Designing a minibinder against a Prochlorococcus thioesterase

An exposed strand edge poses a particular chemical problem. Its backbone groups already hydrogen-bond to water, so a binder must replace those bonds while also suiting the side chains nearby. On this target, a predicted thioesterase from Prochlorococcus, those neighbors mix aromatic rings and aliphatic groups with charges of both signs. All structures and outcomes here come from computation, and none from measurement.

Target sequence: MVFKGEQLKPWVLKKIVLPQHTDHAGVMWHGSYFNWLEEGRINALSKVGLSYAELSKQGLEIPVFHLQIKYISPLYHGDEVLMESRVLTKKGIRWPWKTIFLKDQNQLSAEANIELVLVKRDQKGIRLLRNYPQKIEVAFSNLQKGSS

Starting binder, 65 residues: EKDKYYRARLEPVPESDFKVKRDADGTITLSFDAEEALKDPSKGIKVFQVFKGGRLYLMILEEER

Predicted structure:
């Protein structure tokens, strides 16, 4: 069974913009978006059985290969943001992930498209994995199905 | 293809390394893509990670020798 991106129930994360997320003008700065995007991935992965902590102990990391963020309207201190994330069909070794940022649950404020890859660190160095371990393949397949 | 071993080093990503585009409607697009390195392995492969405080670091995968 394959769900299409816009038809899948997304992985959700609710956030509130705090002073620590903003610049001196109270506008959310780009680093906060990166941090929230990572939180969204960590949250979704844990729900399909992959703890970042356990991956790290095995020398596995999931770095970002491609990043595109469209900032459509600014976010300010106090704004309530709903992040909706969907994991799309694998593109070679890249796993596409799309997140939208909804202010007040319905106003599109930003859109992020990222592509993840998998690396493994061991005594010989770092490998860019072209064949994912079975646990990770299963977890990513479950992510594609959306939140149940 | 075979798994190739690399040495990695981490560098903070300066904002100047991102492409920034301002669309006619005022939308700002920030982007980064390491695909160039995959097409030419001699240039190294650049990926990035988010660290505490929203900082990005480049992980530069370099061939030994």
């Amino acid at each position: 069974m394959v769900f299409k991106g816009e038809q899948l129930k997304p992985w959700v994360l609710k956030k509130i913009v705090l002073p620590q997320h903003t610049d001196h003008a109270g506008v959310m700065w780009h680093g906060s978006y990166f941090n929230w995007l990572e939180e969204g991935r960590i949250n979704a992965l844990s729900k399909v059985g992959l703890s970042y902590a356990e991956l790290s102990k095995q020398g596995l990391e999931i770095p970002v290969f491609h990043l595109q963020i469209k900032y459509i309207s600014p976010l300010y201190h106090g704004d309530e943001v709903l992040m909706e994330s969907r994991v799309l069909t694998k593109k070679g070794i890249r796993w596409p992930w799309k997140t939208i940022f909804l202010k007040d649950q319905n106003q599109l404020s930003a859109e992020a498209n990222i592509e993840l890859v998998l690396v493994k660190r061991d005594q010989k160095g770092i490998r860019l994995l072209r064949n994912y371990p079975q646990k990770i393949e299963v977890a990513f397949s479950n992510l594609q199905k959306g939140s149940s | 293809e075979k798994d190739k071993y690399y040495r990695a080093r981490l560098e903070p990503v300066p904002e100047s390394d991102f492409k920034v585009k301002r669309d006619a409607d005022g939308t700002i697009t920030l982007s980064f893509d390491a695909e160039e390195a995959l097409k030419d392995p001699s240039k190294g492969i650049k990926v990035f990670q988010v660290f505490k405080g929203g900082r990005l670091y480049l992980m530069i995968l370099e061939e030994e020798r």

Each round makes one or more substitutions in the reference, meaning the best binder so far. Substituted residues always belong to the binder.

Round 1 tries E35S, at a helix glutamate that grazes target Phe65. In summary, the prediction is a neutral change, and the reference stays. Serine grazes the same ring, suggesting that the longer acidic side chain adds little here.

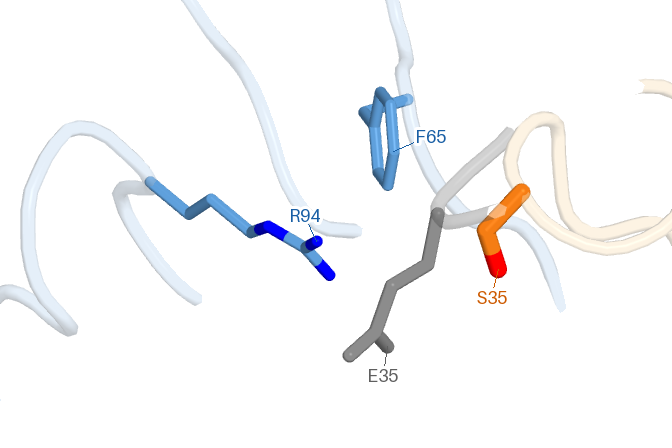
E35S beside target Phe65 and Arg94, with the old side chain gray, the new one orange and target residues blue. These views use one predicted model apiece and draw its polar contacts as dashes; the description keeps to bonds found in a majority of the models.

Round 2 is L30E+A34P+L38M+L56R. Binder Leu30 pairs its backbone with target Ile69 and rests on target Tyr71. Ala34 and Leu38 lie against target Phe65, Ala34 also bonding to its backbone, and Leu56 meets target Phe34. Through these substitutions predicted affinity holds steady, and none is kept. Glu30 adds a hydrogen bond to Tyr71 and Arg56 still meets Phe34, but Met38 loses contact and Pro34, lacking an amide hydrogen, gives up the backbone bond. New packing on target Pro63 and Leu128 may offset these losses.

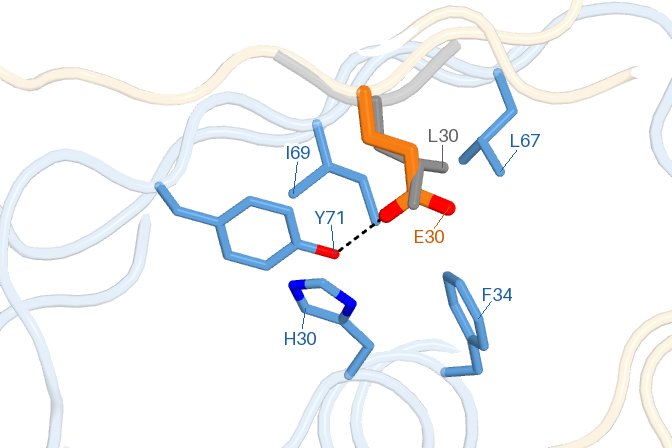
L30E with target His30, Phe34, Leu67, Ile69 and Tyr71.

Round 3 makes D23N, at a strand aspartate with no stable target contact. The modelled interaction keeps the strength of the reference, which stays. Asn23 brushes target Lys70 and binder Asp25 forms a salt bridge to it, while binder Glu15 lets go of target His30, so the shifts may cancel.

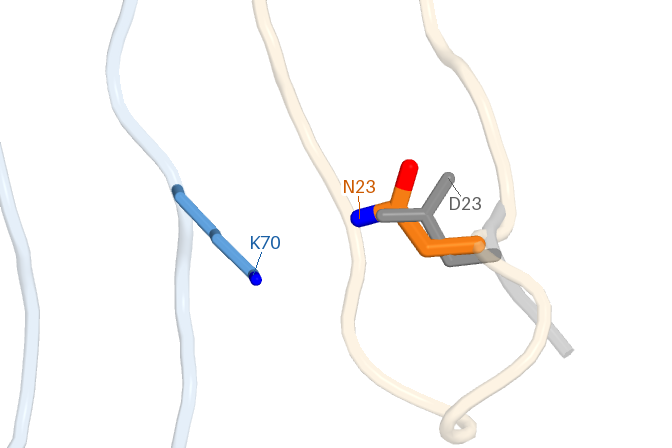
D23N near target Lys70.

Round 4 tests Y5Q. Binder Tyr5, in a loop, hydrogen-bonds to target Asp122 and Arg127 and lies across target Lys124, Gly125 and Arg127. Frankly, the prediction looks like a step backward, and the variant is dropped. Its placement is too uncertain to read contacts from, but glutamine plausibly cannot replace the ring's broad surface.

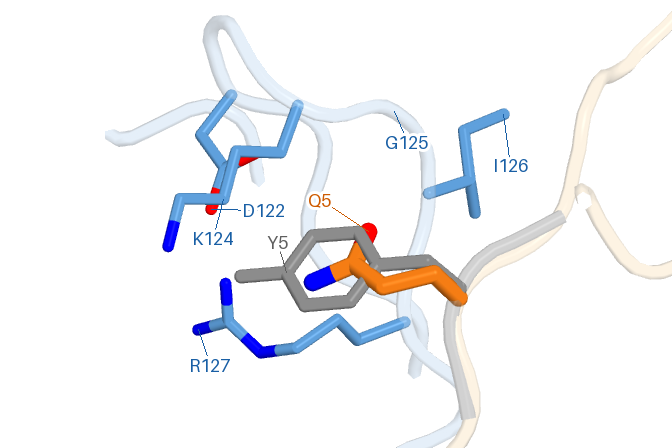
Y5Q with target Asp122 and Lys124 through Arg127.

Round 5 combines E1I+S31A+F51M. Binder Glu1 forms a salt bridge with target Arg130, Ser31 touches target Gln68, and Phe51 has no lasting partner. The predicted binding verdict is steady, leaving the reference unchanged. Ile1 trades the salt bridge for packing on target Leu128, Ala31 still touches Gln68, and Met51 remains unengaged. The terminal charge pair seems replaceable.

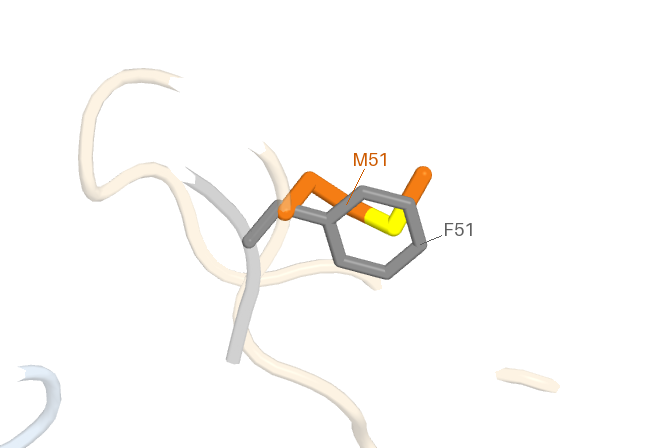
F51M, with no target residue close enough to draw.

Round 6 is E1S+F32I+R55V. Binder Glu1 pairs with target Arg130, Phe32 in the third strand bonds to the backbone of target Leu67, and Arg55 makes no regular contact. For predicted binding, the variant is on par with the reference and is not adopted. Ser1 and Val55 make no lasting contact, while Ile32 keeps the backbone bond and packs against Leu67, as suits a hydrophobic residue that favors strands.

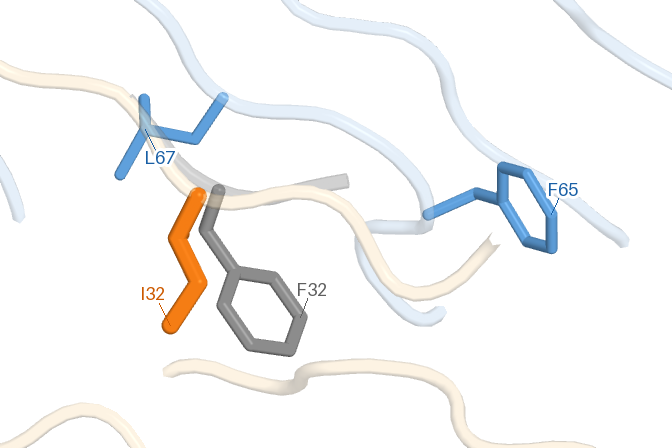
F32I beside target Phe65 and Leu67.

Round 7 brings Y6D+F32L+G53M+L61R. Binder Tyr6 and Phe32 pair with the backbones of target Ile126 and Leu67 respectively, Leu61 leans on that same isoleucine, and loop residue Gly53 has no stable contact. The computed result, in short, is a setback, and the set is discarded. No reliable bound arrangement emerges. Placing two charges near the nonpolar Ile126 may be costly, but no single substitution can be blamed.

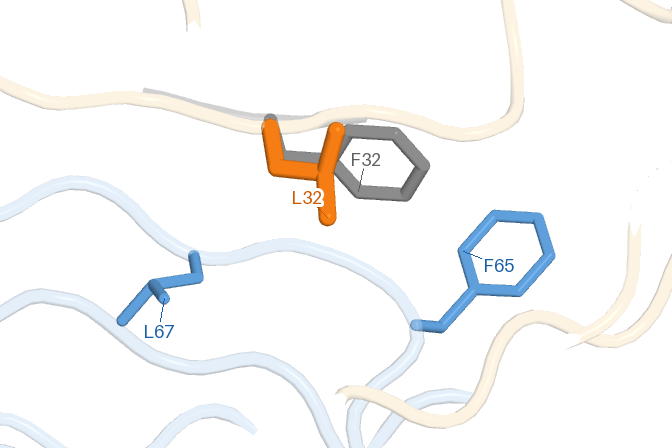
F32L beside target Phe65 and Leu67.

Round 8 tries G26E+F32R+L56K. Binder Gly26 skims target Tyr71, Phe32 pairs with target Leu67, and Leu56 rests on target Phe34. With the binder so modified, predicted affinity falls sharply, and the reference stands. The variant cannot be placed with confidence. Since arginine at position 56 is tolerated in round 2, suspicion falls more on the charges added to the pairing strand at 26 and 32.

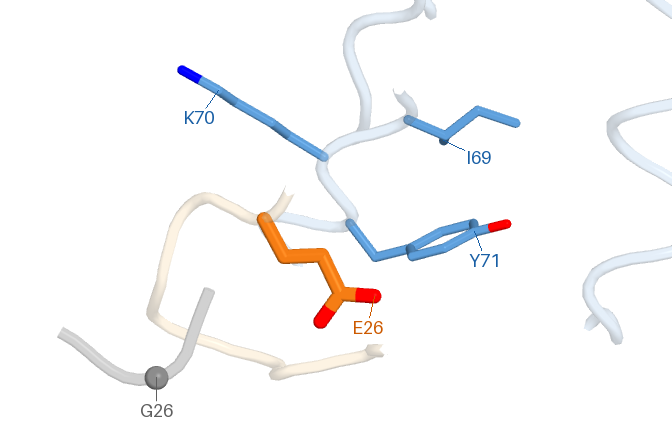
G26E, with the variant laid onto the earlier design's pose, near target Ile69, Lys70 and Tyr71.

Round 9 makes P14K, at a loop proline with no persistent target contact. The modelled interaction gains strength, and this variant becomes the reference. Lys14 has no persistent contact either, and binder Glu15 loses its hold on target His30. The contacts do not explain the gain.

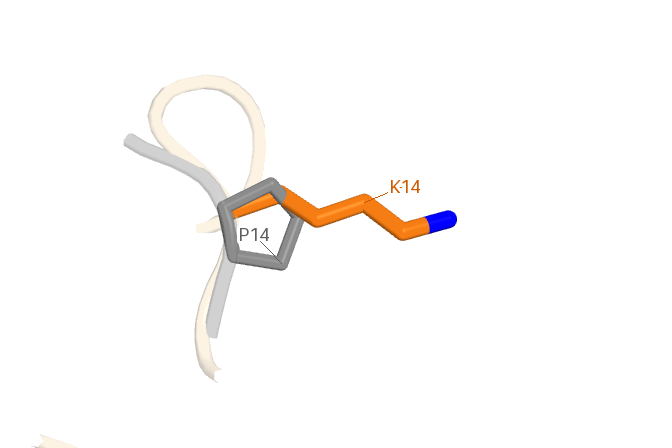
P14K, with no target residue near enough to show.

Round 10 is Y5W+D33E+E35Y+L61A. Binder Tyr5 lies along the target loop and bonds to its Asp122, Asp33 touches target His66, Glu35 meets target Phe65 and Arg94, and Leu61 covers target Ile126. Honestly, this looks like a large step backward in predicted binding, and it is rejected. Trp5 packs broadly but lacks the Asp122 bond, Tyr35 loses both the packing and the Arg94 salt bridge, and Ala61 scarcely reaches Ile126. Together these losses probably outweigh gains such as a hydrogen bond from Glu33 to His66.

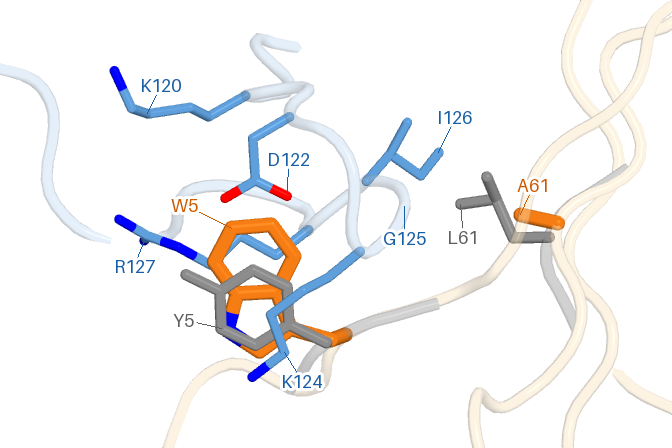
Y5W+L61A with target Lys120, Asp122 and Lys124 through Arg127.

Round 11 tests V50K, at a fourth-strand valine without a regular target partner. The verdict on computed binding is no real change, so valine stays. Lys50 only brushes target Glu38, and opposite charges that meet so loosely probably gain little over contact with water.

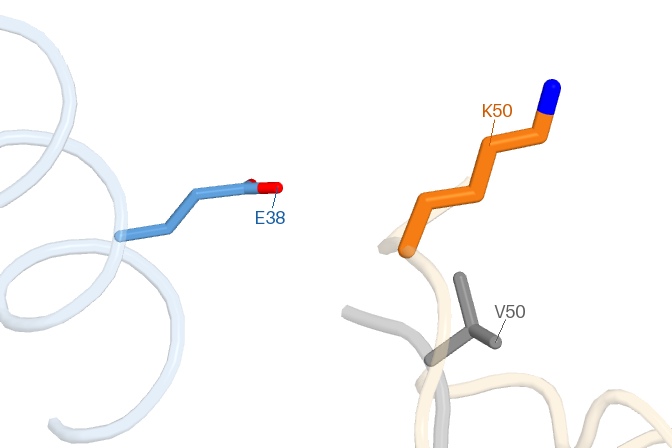
V50K near target Glu38, with the old binder laid onto the new pose.

Round 12 combines I28V+S31I+F51M+M59Y, all in strands. Binder Ile28 pairs with and packs against target Tyr71, and Ser31 touches target Gln68. Phe51 grazes target Glu38, while Met59 grazes target Glu61, Arg121 and Ile126. In terms of predicted binding, the variant is superior and becomes the reference. Val28 keeps only the backbone bond, Ile31 stays on Gln68, and Met51 has no stable contact. Tyr59 hydrogen-bonds to Glu61 and Arg121. A hydroxyl that can both donate and accept is an appealing explanation, though it is not tested alone.

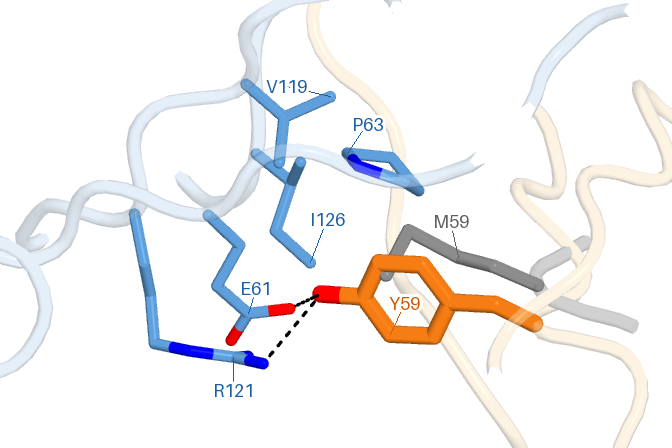
M59Y among target Glu61, Pro63, Val119, Arg121 and Ile126.

Round 13 makes Y5A, at the tyrosine that spans the target loop and bonds to target Asp122 and Arg127. The prediction amounts to a setback, so tyrosine stays. Ala5 makes only glancing contact with target Lys124, Ile126 and Arg127. A methyl group presumably offers too little surface, and it cannot hydrogen-bond.

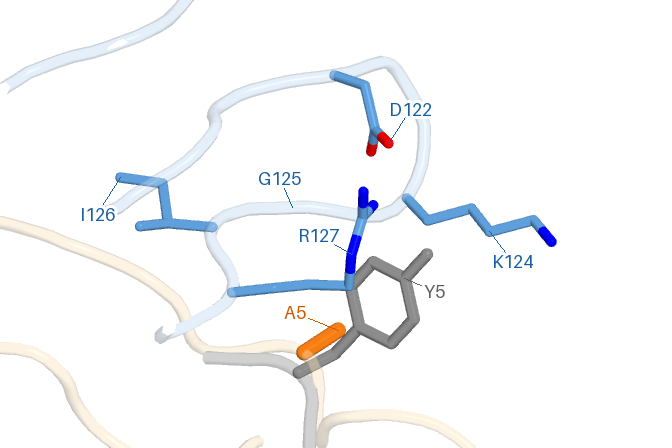
Y5A with target Asp122 and Lys124 through Arg127.

Round 14 tries L61Y, at the fifth-strand leucine resting on target Ile126. Through this substitution expected affinity falls, and leucine is retained. Tyr61 reaches target Val119 as well as Ile126, but binder Tyr59 loses its bonds to target Glu61 and Arg121. The larger ring may displace its neighbor, a reminder to look beyond the substituted residue.

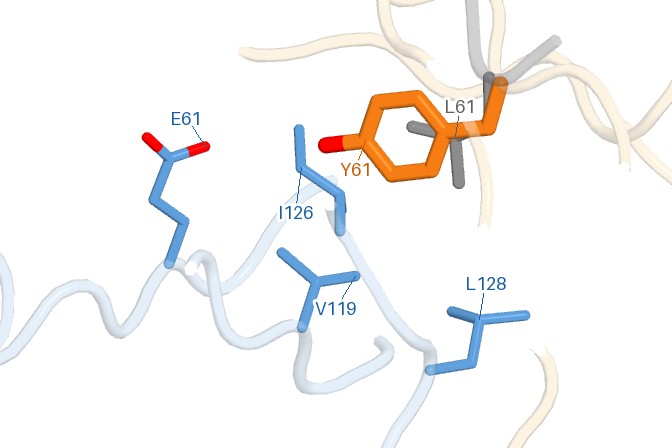
L61Y among target Glu61, Val119, Ile126 and Leu128.

Round 15 tests Y5K, again at the ring lying across target Lys124, Gly125 and Arg127. The computed interaction loses strength against the reference, and the variant is set aside. Lys5 hardly engages the target. Repulsion from nearby positive charges may contribute, but loss of the ring and its hydroxyl would also account for the glutamine and alanine results.

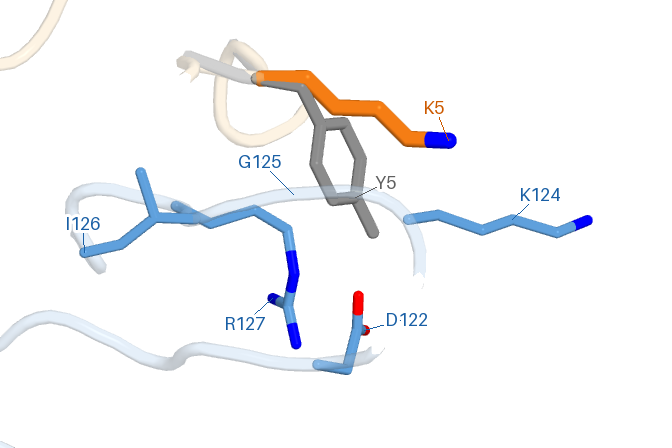
Y5K with target Asp122 and Lys124 through Arg127.

Round 16 makes Q49L, at a fourth-strand glutamine lightly touching target Glu61 and Pro63. This mutant looks like an improvement in predicted binding and becomes the reference. Leu49 pairs its backbone with target Val64 and packs against target Val64 and Leu67. Binder Lys46 and Phe48 also settle onto target Leu128 and Pro63, although Tyr5 loses its bond to target Asp122. A nonpolar side chain likely lets this strand sit closer to the hydrophobic patch.

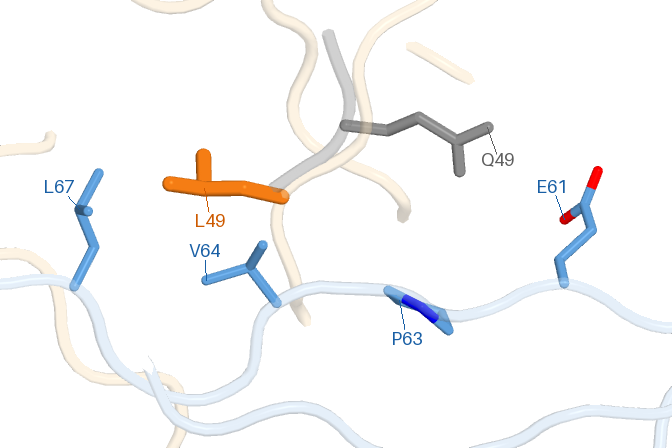
Q49L with target Glu61, Pro63, Val64 and Leu67.

Round 17 is D3E+I45D+L56P. Binder Asp3 forms a salt bridge with target Arg127, Ile45 has no lasting contact, and Leu56 rests on target Phe34. The verdict is improved predicted binding, and all three are carried forward. Glu3 keeps the salt bridge, Asp45 stays unengaged, and Pro56 still meets Phe34. Binder Phe18 and Leu30 gain packing on target Phe34 and His30 respectively, so a better fit against that helix may explain the shared gain.

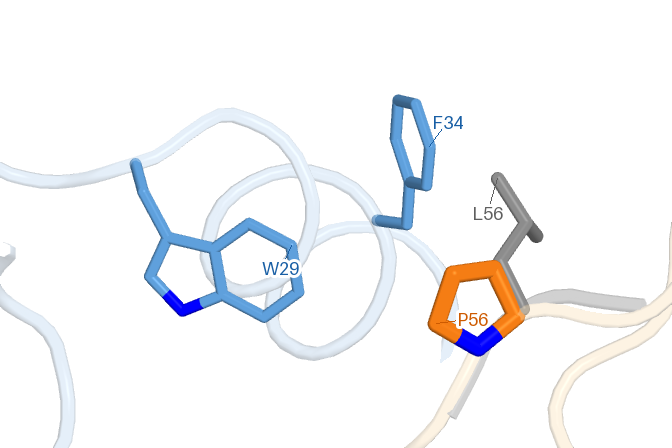
L56P beside target Trp29 and Phe34.

The best design overall is this last reference, carrying D3E+P14K+I28V+S31I+I45D+Q49L+F51M+L56P+M59Y. It is predicted to bind far better than the starting design, and its interface is modelled with confidence.

Final sequence: EKEKYYRARLEPVKESDFKVKRDADGTVTLIFDAEEALKDPSKGDKVFLVMKGGRPYLYILEEER

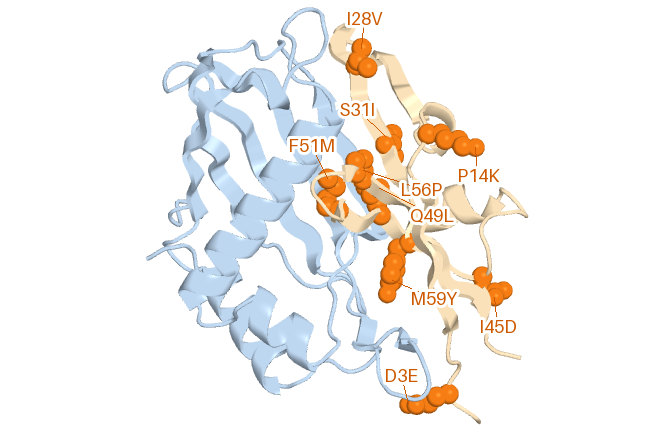
The final complex, with the target pale blue, the binder pale orange and side chains that differ from the start as orange spheres.

The predictions favor a binder built on backbone pairing. Binder positions 28, 30, 32 and 34 bond to target Tyr71, Ile69, Leu67 and Phe65, while positions 6 and 49 pair with target Ile126 and Val64. Nonpolar side chains surround these bonds, with leucine at 49 the best supported choice. In the final model, binder Phe32 and Phe48 meet target Phe65, and binder Phe18, Leu30, Met51 and Pro56 gather around target Phe34.

At the charged margin, the predictions favor tyrosine at binder position 5 and a medium-sized hydrophobe, leucine, at 61. Tyrosine at 59 facing target Glu61 and an acid at 3 facing target Arg127 also fit, though neither is tested alone, and binder Lys14 helps for no visible reason. The predictions argue against small or flexible polar residues at 5, against a bulky ring at 61 and, less certainly, against new charges at 6, 26, 32 or 61. Added contacts appear worthwhile only when they outweigh the ones they displace.